User: How does a small helical binder grip a surface where greasy leucines sit beside charged glutamates and flexible-looking loops? The target is a hydrogenase maturation protease from an Acidimicrobiia bacterium.

Target: MGETAVVCVGNPARSDDGVGSLIAEELSRSPVPVPVHRCNGEPGELLDLWRHLDRVILVDAVVTGRSEPGTVHVLHAGSEPLPVVSHASSHGIGVPESIELARSLQQLPGDVRLVGIEAGSLEAGTELTPAVRAAIPDAVAQILAEIEDA

Starting binder: SEEISRFLAGLGDPSEDDARYMKEIVERYASPEIYENFKKLFSNFMNAKNDFEALFYYKILVGVARFVWAAR

Structure prediction before any mutation:
């Protein structure tokens, strides 16, 4: 069995883009059987974090525009490309682009899971919207399920 | 060389000419497998249906070219 880790991506200064940091904090309150890392989403940092993993579970805010804020999405991106979608990143390259960059460089783990929380706001500020804050327990439960999934 | 380093550091908005030069760099310095993957992304960029798609693929092209150059 290969190594699995959770990587919580986000910028706490951008409203709902901070949800990954709060999820990492929530995960730290109990024994989680895999490492949990925090990351600002920089592609080089992501590549370094997942270089030796068989499974990576990425946690990030997403903007699909098709779901209510706080909706928890799960996408499996290991062997097949993600669709071209909007994402929460406000600067530079985002998580979907970083996944496809890693795939093209043959540095993507064979098993990639994205647990995305539909954002309500990405404006400057430290507060999560109520819907996204309320989604944190469900997101945590989903992350734990993805860790144990066969 | 220093010319390639300066080029890659200065990349900005999407440019077909810049994408073609990145393709030359990747062809020369990347493994055949990475170059094949780059060519698919390059085709997707050149044939993008809108500015959102073009930017999405272009960001990935830039990342591959920079990585390949750094890892040479």
């Amino acid at each position: 069995m290969g190594e699995t880790a959770v990587v919580c991506v986000g910028n706490p200064a951008r409203s709902d883009d901070g949800v990954g940091s709060l999820i990492a904090e929530e995960l730290s309150r109990s024994p989680v059987p895999v490492p949990v890392h925090r990351c600002n989403g920089e592609p080089g940092e992501l590549l370094d974090l997942w270089r030796h993993l068989d499974r990576v579970i990425l946690v990030d805010a997403v903007v699909t525009g098709r779901s209510e804020p706080g909706t928890v999405h799960v996408l499996h991106a290991g062997s097949e490309p993600l669709p071209v979608v909007s994402h929460a990143s406000s600067h530079g390259i985002g998580v979907p682009e970083s996944i496809e960059l890693a795939r093209s460089l043959q540095q993507l783990p064979g098993d990639v899971r994205l647990v995305g929380i539909e954002a309500g706001s990405l404006e400057a500020g430290t507060e999560l919207t109520p819907a996204v804050r309320a989604a944190i327990p469900d997101a945590v439960a989903q992350i734990l399920a993805e860790i144990e999934d066969a | 060389s220093e010319e390639i380093s300066r080029f890659l550091a200065g990349l900005g908005d999407p440019s077909e000419d810049d994408a073609r030069y990145m393709k030359e760099i990747v062809e020369r310095y990347a493994s055949p497998e990475i170059y094949e993957n780059f060519k698919k992304l390059f085709s997707n960029f050149m044939n993008a249906k809108n500015d959102f798609e073009a930017l999405f693929y272009y960001k990935i092209l830039v990342g591959v070219a920079r990585f390949v150059w750094a890892a040479r």

Advisor: It has to bury the hydrocarbon without stranding polar groups away from water. The starting binder approaches with its third and fourth helices. Each step mutates the binder and is compared with the parent, the best design so far. All structures and binding outcomes here are computational estimates, and none has been measured.

User: Ile34 to Val with Phe67 to Ala: keep or toss?

Advisor: Toss; predicted binding worsens sharply. In the parent, both residues rest on the target's Leu105, and Phe67 also reaches its Gln107. The variant has no reliable pose. Shrinking both probably uncovers that leucine, though this step cannot apportion the blame.

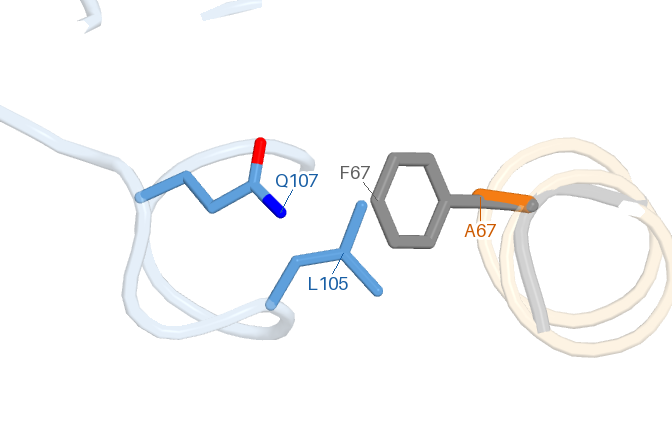
Phe67 to Ala beside target Leu105 and Gln107, with the old side chain gray, the new one orange and target residues blue. Dashes in these pictures mark polar contacts in a single prediction; some don't hold up in repeat predictions, and the text doesn't count them.

User: How does Phe56 to Met rank against the parent?

Advisor: Far below it in predicted binding. The ring, on the fourth helix, lies against target Val84, Pro96 and Glu97, while methionine yields no dependable complex. A flexible chain probably cannot replace that broad, rigid face.

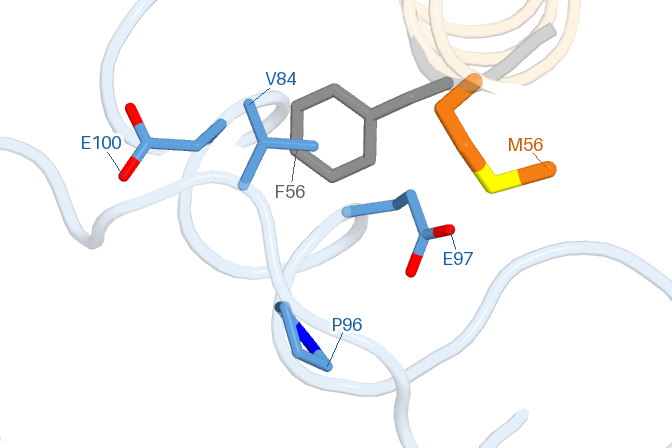
Phe56 to Met with target Val84, Pro96, Glu97 and Glu100.

User: Evaluate Ile60 to Val with Val64 to Glu.

Advisor: It probably underperforms the parent badly. Ile60 sits against target Glu97, Glu100 and Leu101, and Val64 covers the target's Leu101 and Leu105. No convincing pose remains. Trimming one contact could hurt, as could pushing a carboxylate against leucines.

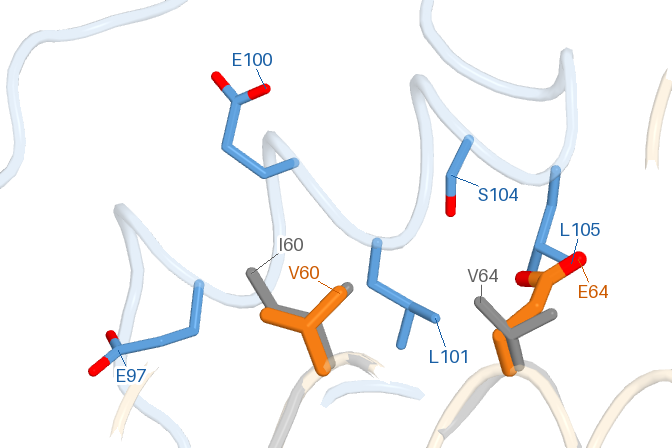
Ile60 to Val and Val64 to Glu near target Glu97, Glu100, Leu101 and Leu105.

User: Is Ile34 to Leu with Val64 to Pro worth keeping?

Advisor: No; binding is expected to be much weaker. Both original residues touch target Leu105, and the variant cannot be placed with confidence. Proline lacks the backbone NH that a helix needs and may distort the fourth helix, though the leucine could contribute too.

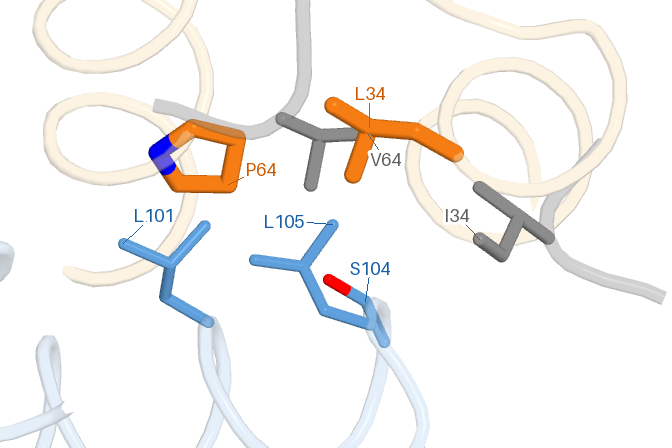
Val64 to Pro and Ile34 to Leu near target Leu101, Ser104 and Leu105.

User: Where does Ile34 to Glu with Val64 to Asn stand?

Advisor: Far below the parent in the predictions. Hydrocarbon contacts with the target's leucines give way to an uncertain pose. Both replacements are polar, and burying them would probably cost water contacts with little in return.

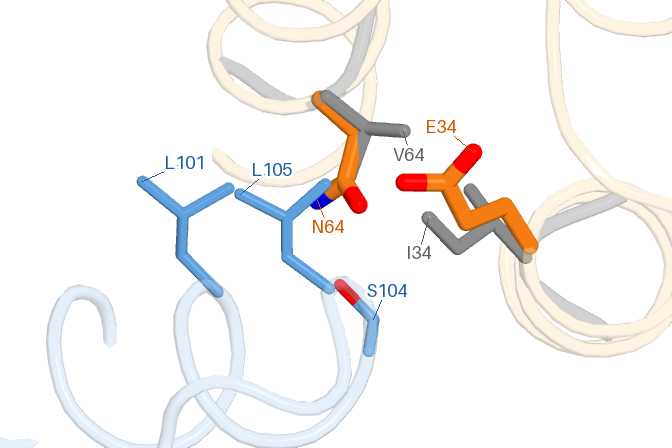
Val64 to Asn and Ile34 to Glu near target Leu101, Ser104 and Leu105.

User: What does Glu33 to Ala do?

Advisor: It probably matches the parent, so Glu33 stays. Either side chain only grazes target Gln106 from the third helix, suggesting that the charge contributes little here.

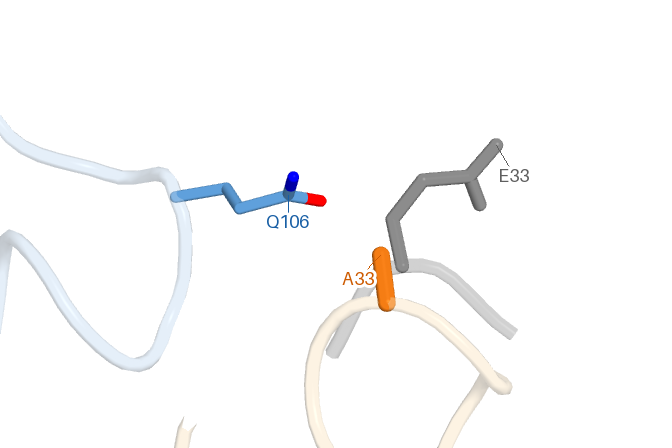
Glu33 to Ala beside target Gln106.

User: Gly63 to Ser: keep or toss?

Advisor: Toss; predicted binding worsens. Glycine hardly reaches target Leu101, whereas serine presses against it, and the binder's Phe67 loses target Gln107. A small hydroxyl beside a leucine may bury too little surface to repay the disturbance.

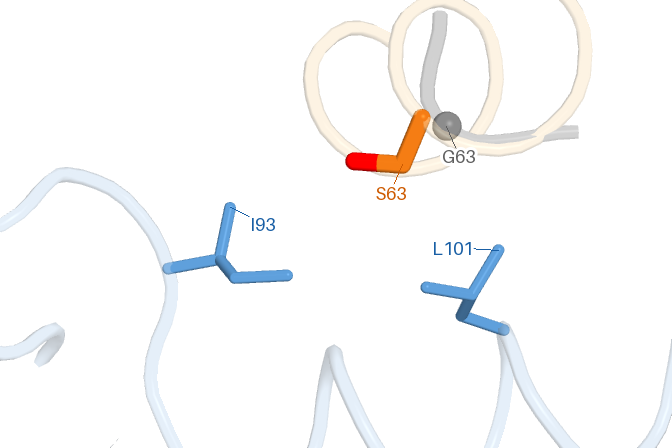
Gly63 to Ser with target Ile93 and Leu101.

User: How would you rank Phe67 to Lys?

Advisor: Far below the parent for expected binding. Lysine still touches target Leu105 but gives up Gln107, and the binder's Phe52 slips off target Val85. A thin, charged chain is probably a poor substitute for a ring over a leucine.

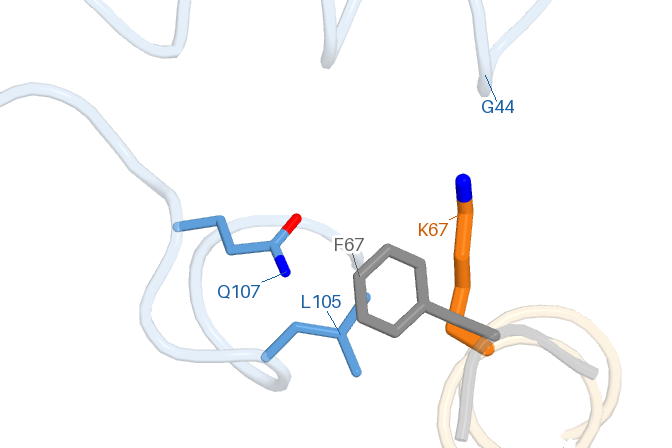
Phe67 to Lys with target Gly44, Leu105 and Gln107.

User: Evaluate Phe67 to Leu.

Advisor: It probably underperforms the parent. Leucine keeps target Leu105 and trades Gln107 for Leu101, but the binder's Val64 loses both target leucines. Shape seems to matter as well as greasiness.

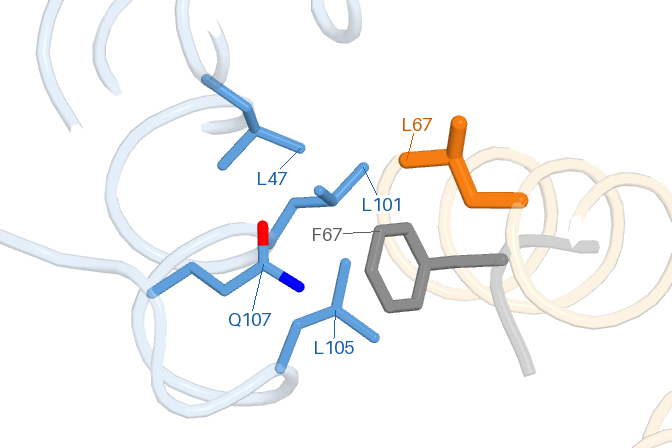
Phe67 to Leu with target Leu47, Leu101, Leu105 and Gln107.

User: Should Phe67 to Gly be kept?

Advisor: No; computed binding drops steeply. With the ring gone from target Leu105 and Gln107, no trustworthy pose emerges. Glycine offers nothing to pack with and may also loosen the helix.

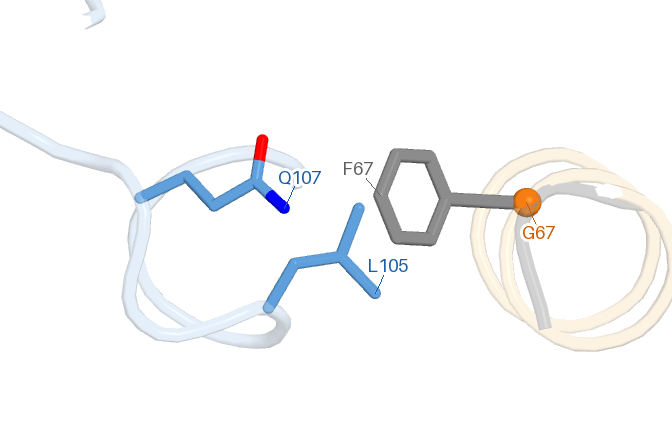
Phe67 to Gly near target Leu105 and Gln107.

User: How does Phe52 to Ala compare?

Advisor: It ranks above the parent in predicted binding and becomes the new parent. Phe52 lies on target Val84, Val85 and Ser86, while alanine makes no lasting contact. The binder's Lys59 also stops packing against target Gly92. These losses don't explain the gain, though perhaps the bulky ring hinders seating elsewhere.

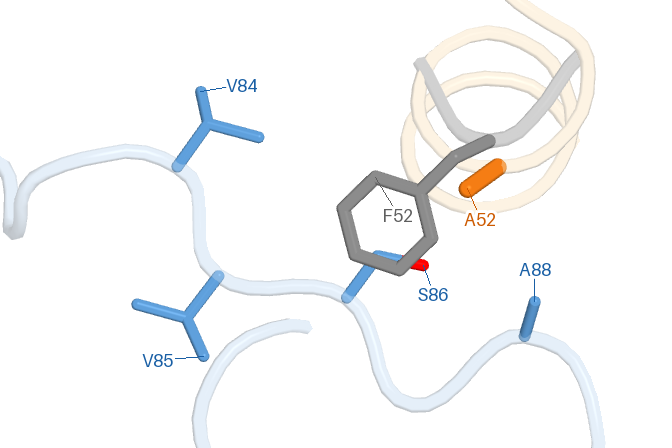
Phe52 to Ala with target Val84, Val85, Ser86 and Ala88.

User: Assess Leu41 to Ala with Ile60 to Asp.

Advisor: It probably falls far short of the parent. Leu41 only brushes target Ser104, but Ile60 is nestled against the target's Glu97, Glu100 and Leu101. The variant has no credible pose. Repulsion between aspartate and those glutamates is a plausible cause, although the mutations aren't separated.

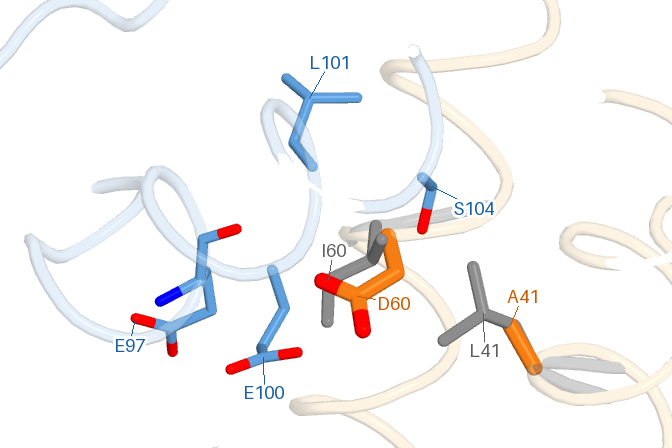
Ile60 to Asp and Leu41 to Ala near target Glu97, Glu100, Leu101 and Ser104.

User: Ile34 to Leu alone: keep or toss?

Advisor: Toss; modelled binding weakens. Both isomers lie against target Leu105, so the contacts leave this unexplained. Isoleucine's branch near the backbone may simply fit better.

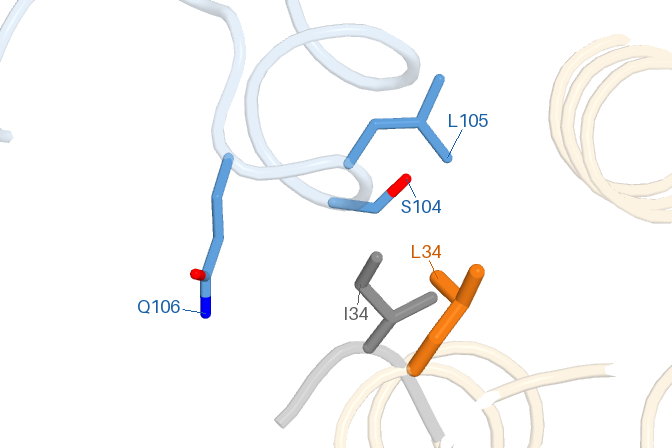
Ile34 to Leu with target Ser104, Leu105 and Gln106.

User: Where does Asn44 to Lys rank?

Advisor: Level with the parent in the predictions, so it isn't adopted at this step. Neither side chain makes a persistent contact with the target from this spot on the third helix.

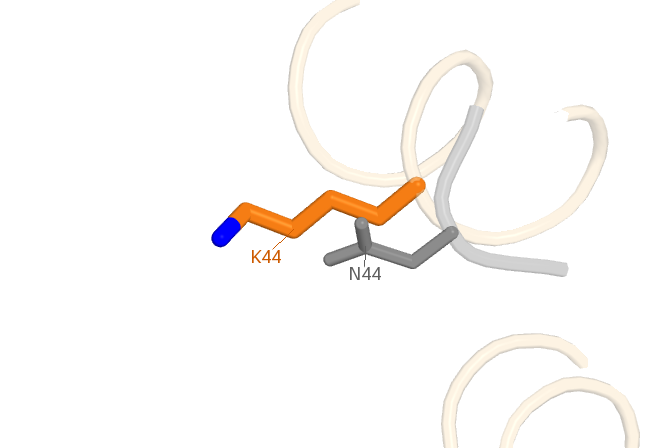
Asn44 to Lys, with no target residue near enough to be drawn.

User: Evaluate Asp51 to Glu with Gly63 to Tyr.

Advisor: It probably outperforms the parent, and both mutations carry forward. Where glycine only skims target Leu101, tyrosine settles against the target's Pro43, Ile93 and Leu101. Meanwhile the binder's Phe56 leaves target Val84, and its Lys59 leaves target Glu97. Binder position 51 has no steady contact either way. The ring may fill space that serine cannot, but neither mutation is tested alone.

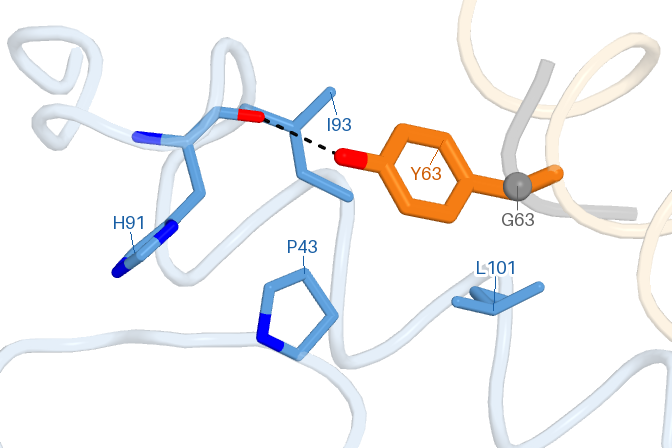
Gly63 to Tyr with target Pro43, His91, Ile93 and Leu101.

User: Is Ile34 to Lys one to keep?

Advisor: No; predicted binding is far worse. Lysine abandons target Leu105 and the binder shifts. Its Asn37 loses a hydrogen bond to the backbone of target Ser104, its Lys59 leaves target Ile93, and its Phe67 leaves target Leu105. In the new pose, binder Phe7 meets target Gly92, and binder Ser15 hydrogen-bonds to target Glu42, whose charge lies unfavorably near binder Asp18. Isoleucine apparently helps hold the whole arrangement in place.

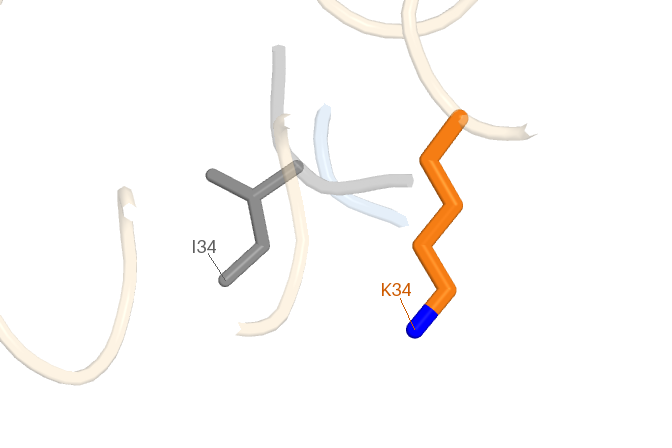
Ile34 to Lys, with the old binder overlaid on the new pose and no target residue within drawing range.

User: How does Asn44 to Lys rank on the current parent?

Advisor: Above it in predicted binding, so it is kept. Asparagine has no steady partner, while lysine now just reaches target Glu80. Opposite charges may help, but the contact is marginal. The same mutation is neutral before binder Glu51 and Tyr63 arrive, so the benefit may depend on that background.

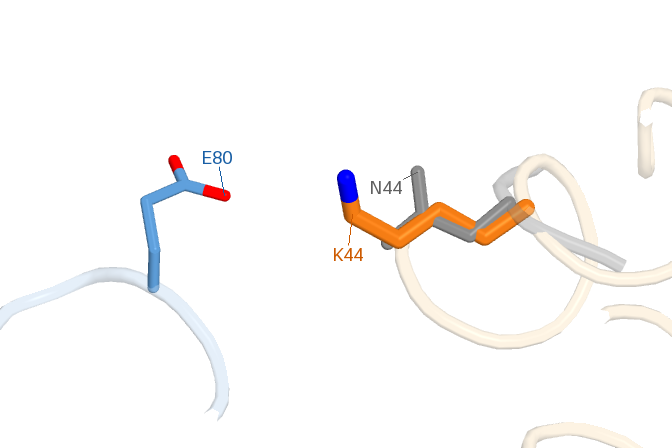
Asn44 to Lys beside target Glu80.

User: Which design is best overall?

Advisor: The one carrying Asn44 to Lys, Asp51 to Glu, Phe52 to Ala and Gly63 to Tyr. It is predicted to bind far better than the start, with a confidently modelled interface.

Final binder: SEEISRFLAGLGDPSEDDARYMKEIVERYASPEIYENFKKLFSKFMNAKNEAEALFYYKILVYVARFVWAAR

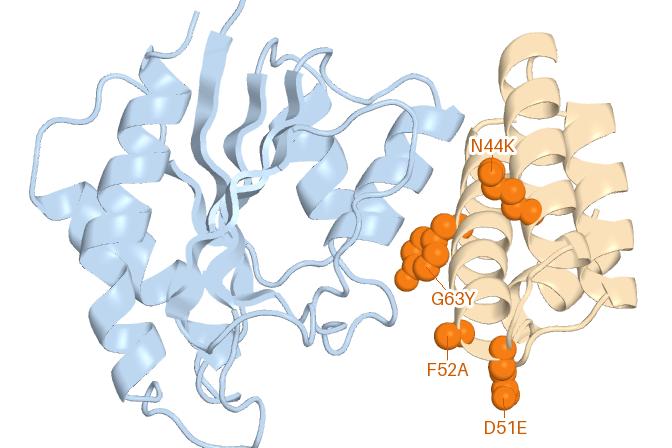
The whole final complex, with the target pale blue, the binder pale orange and side chains that differ from the start as orange spheres.

User: What does this target want from a binder?

Advisor: The predictions favor well-fitted hydrophobic cover for its Leu101 and Leu105. The binder's Ile34 and Phe67 meet Leu105, and its Ile60, Tyr63 and Val64 meet Leu101. Isoleucine at 34 and phenylalanine at 67 do better than leucine, while support for Ile60 and Val64 comes only from paired mutations. Binder position 56 favors a ring, which ends up against target Pro81, Pro96, Glu97 and Glu100.

Hydrogen bonds to the target's backbone complete the modelled interface: binder Asn37 to Ser104, Lys59 to Gly92, and Tyr63 to His91. Alanine is preferred to phenylalanine at binder position 52, and lysine at 44 may help near target Glu80.

The predictions argue against charged or small polar side chains on the leucine patch, an acid facing the target's glutamates, proline within the fourth helix, and removing the rings at binder positions 56 and 67.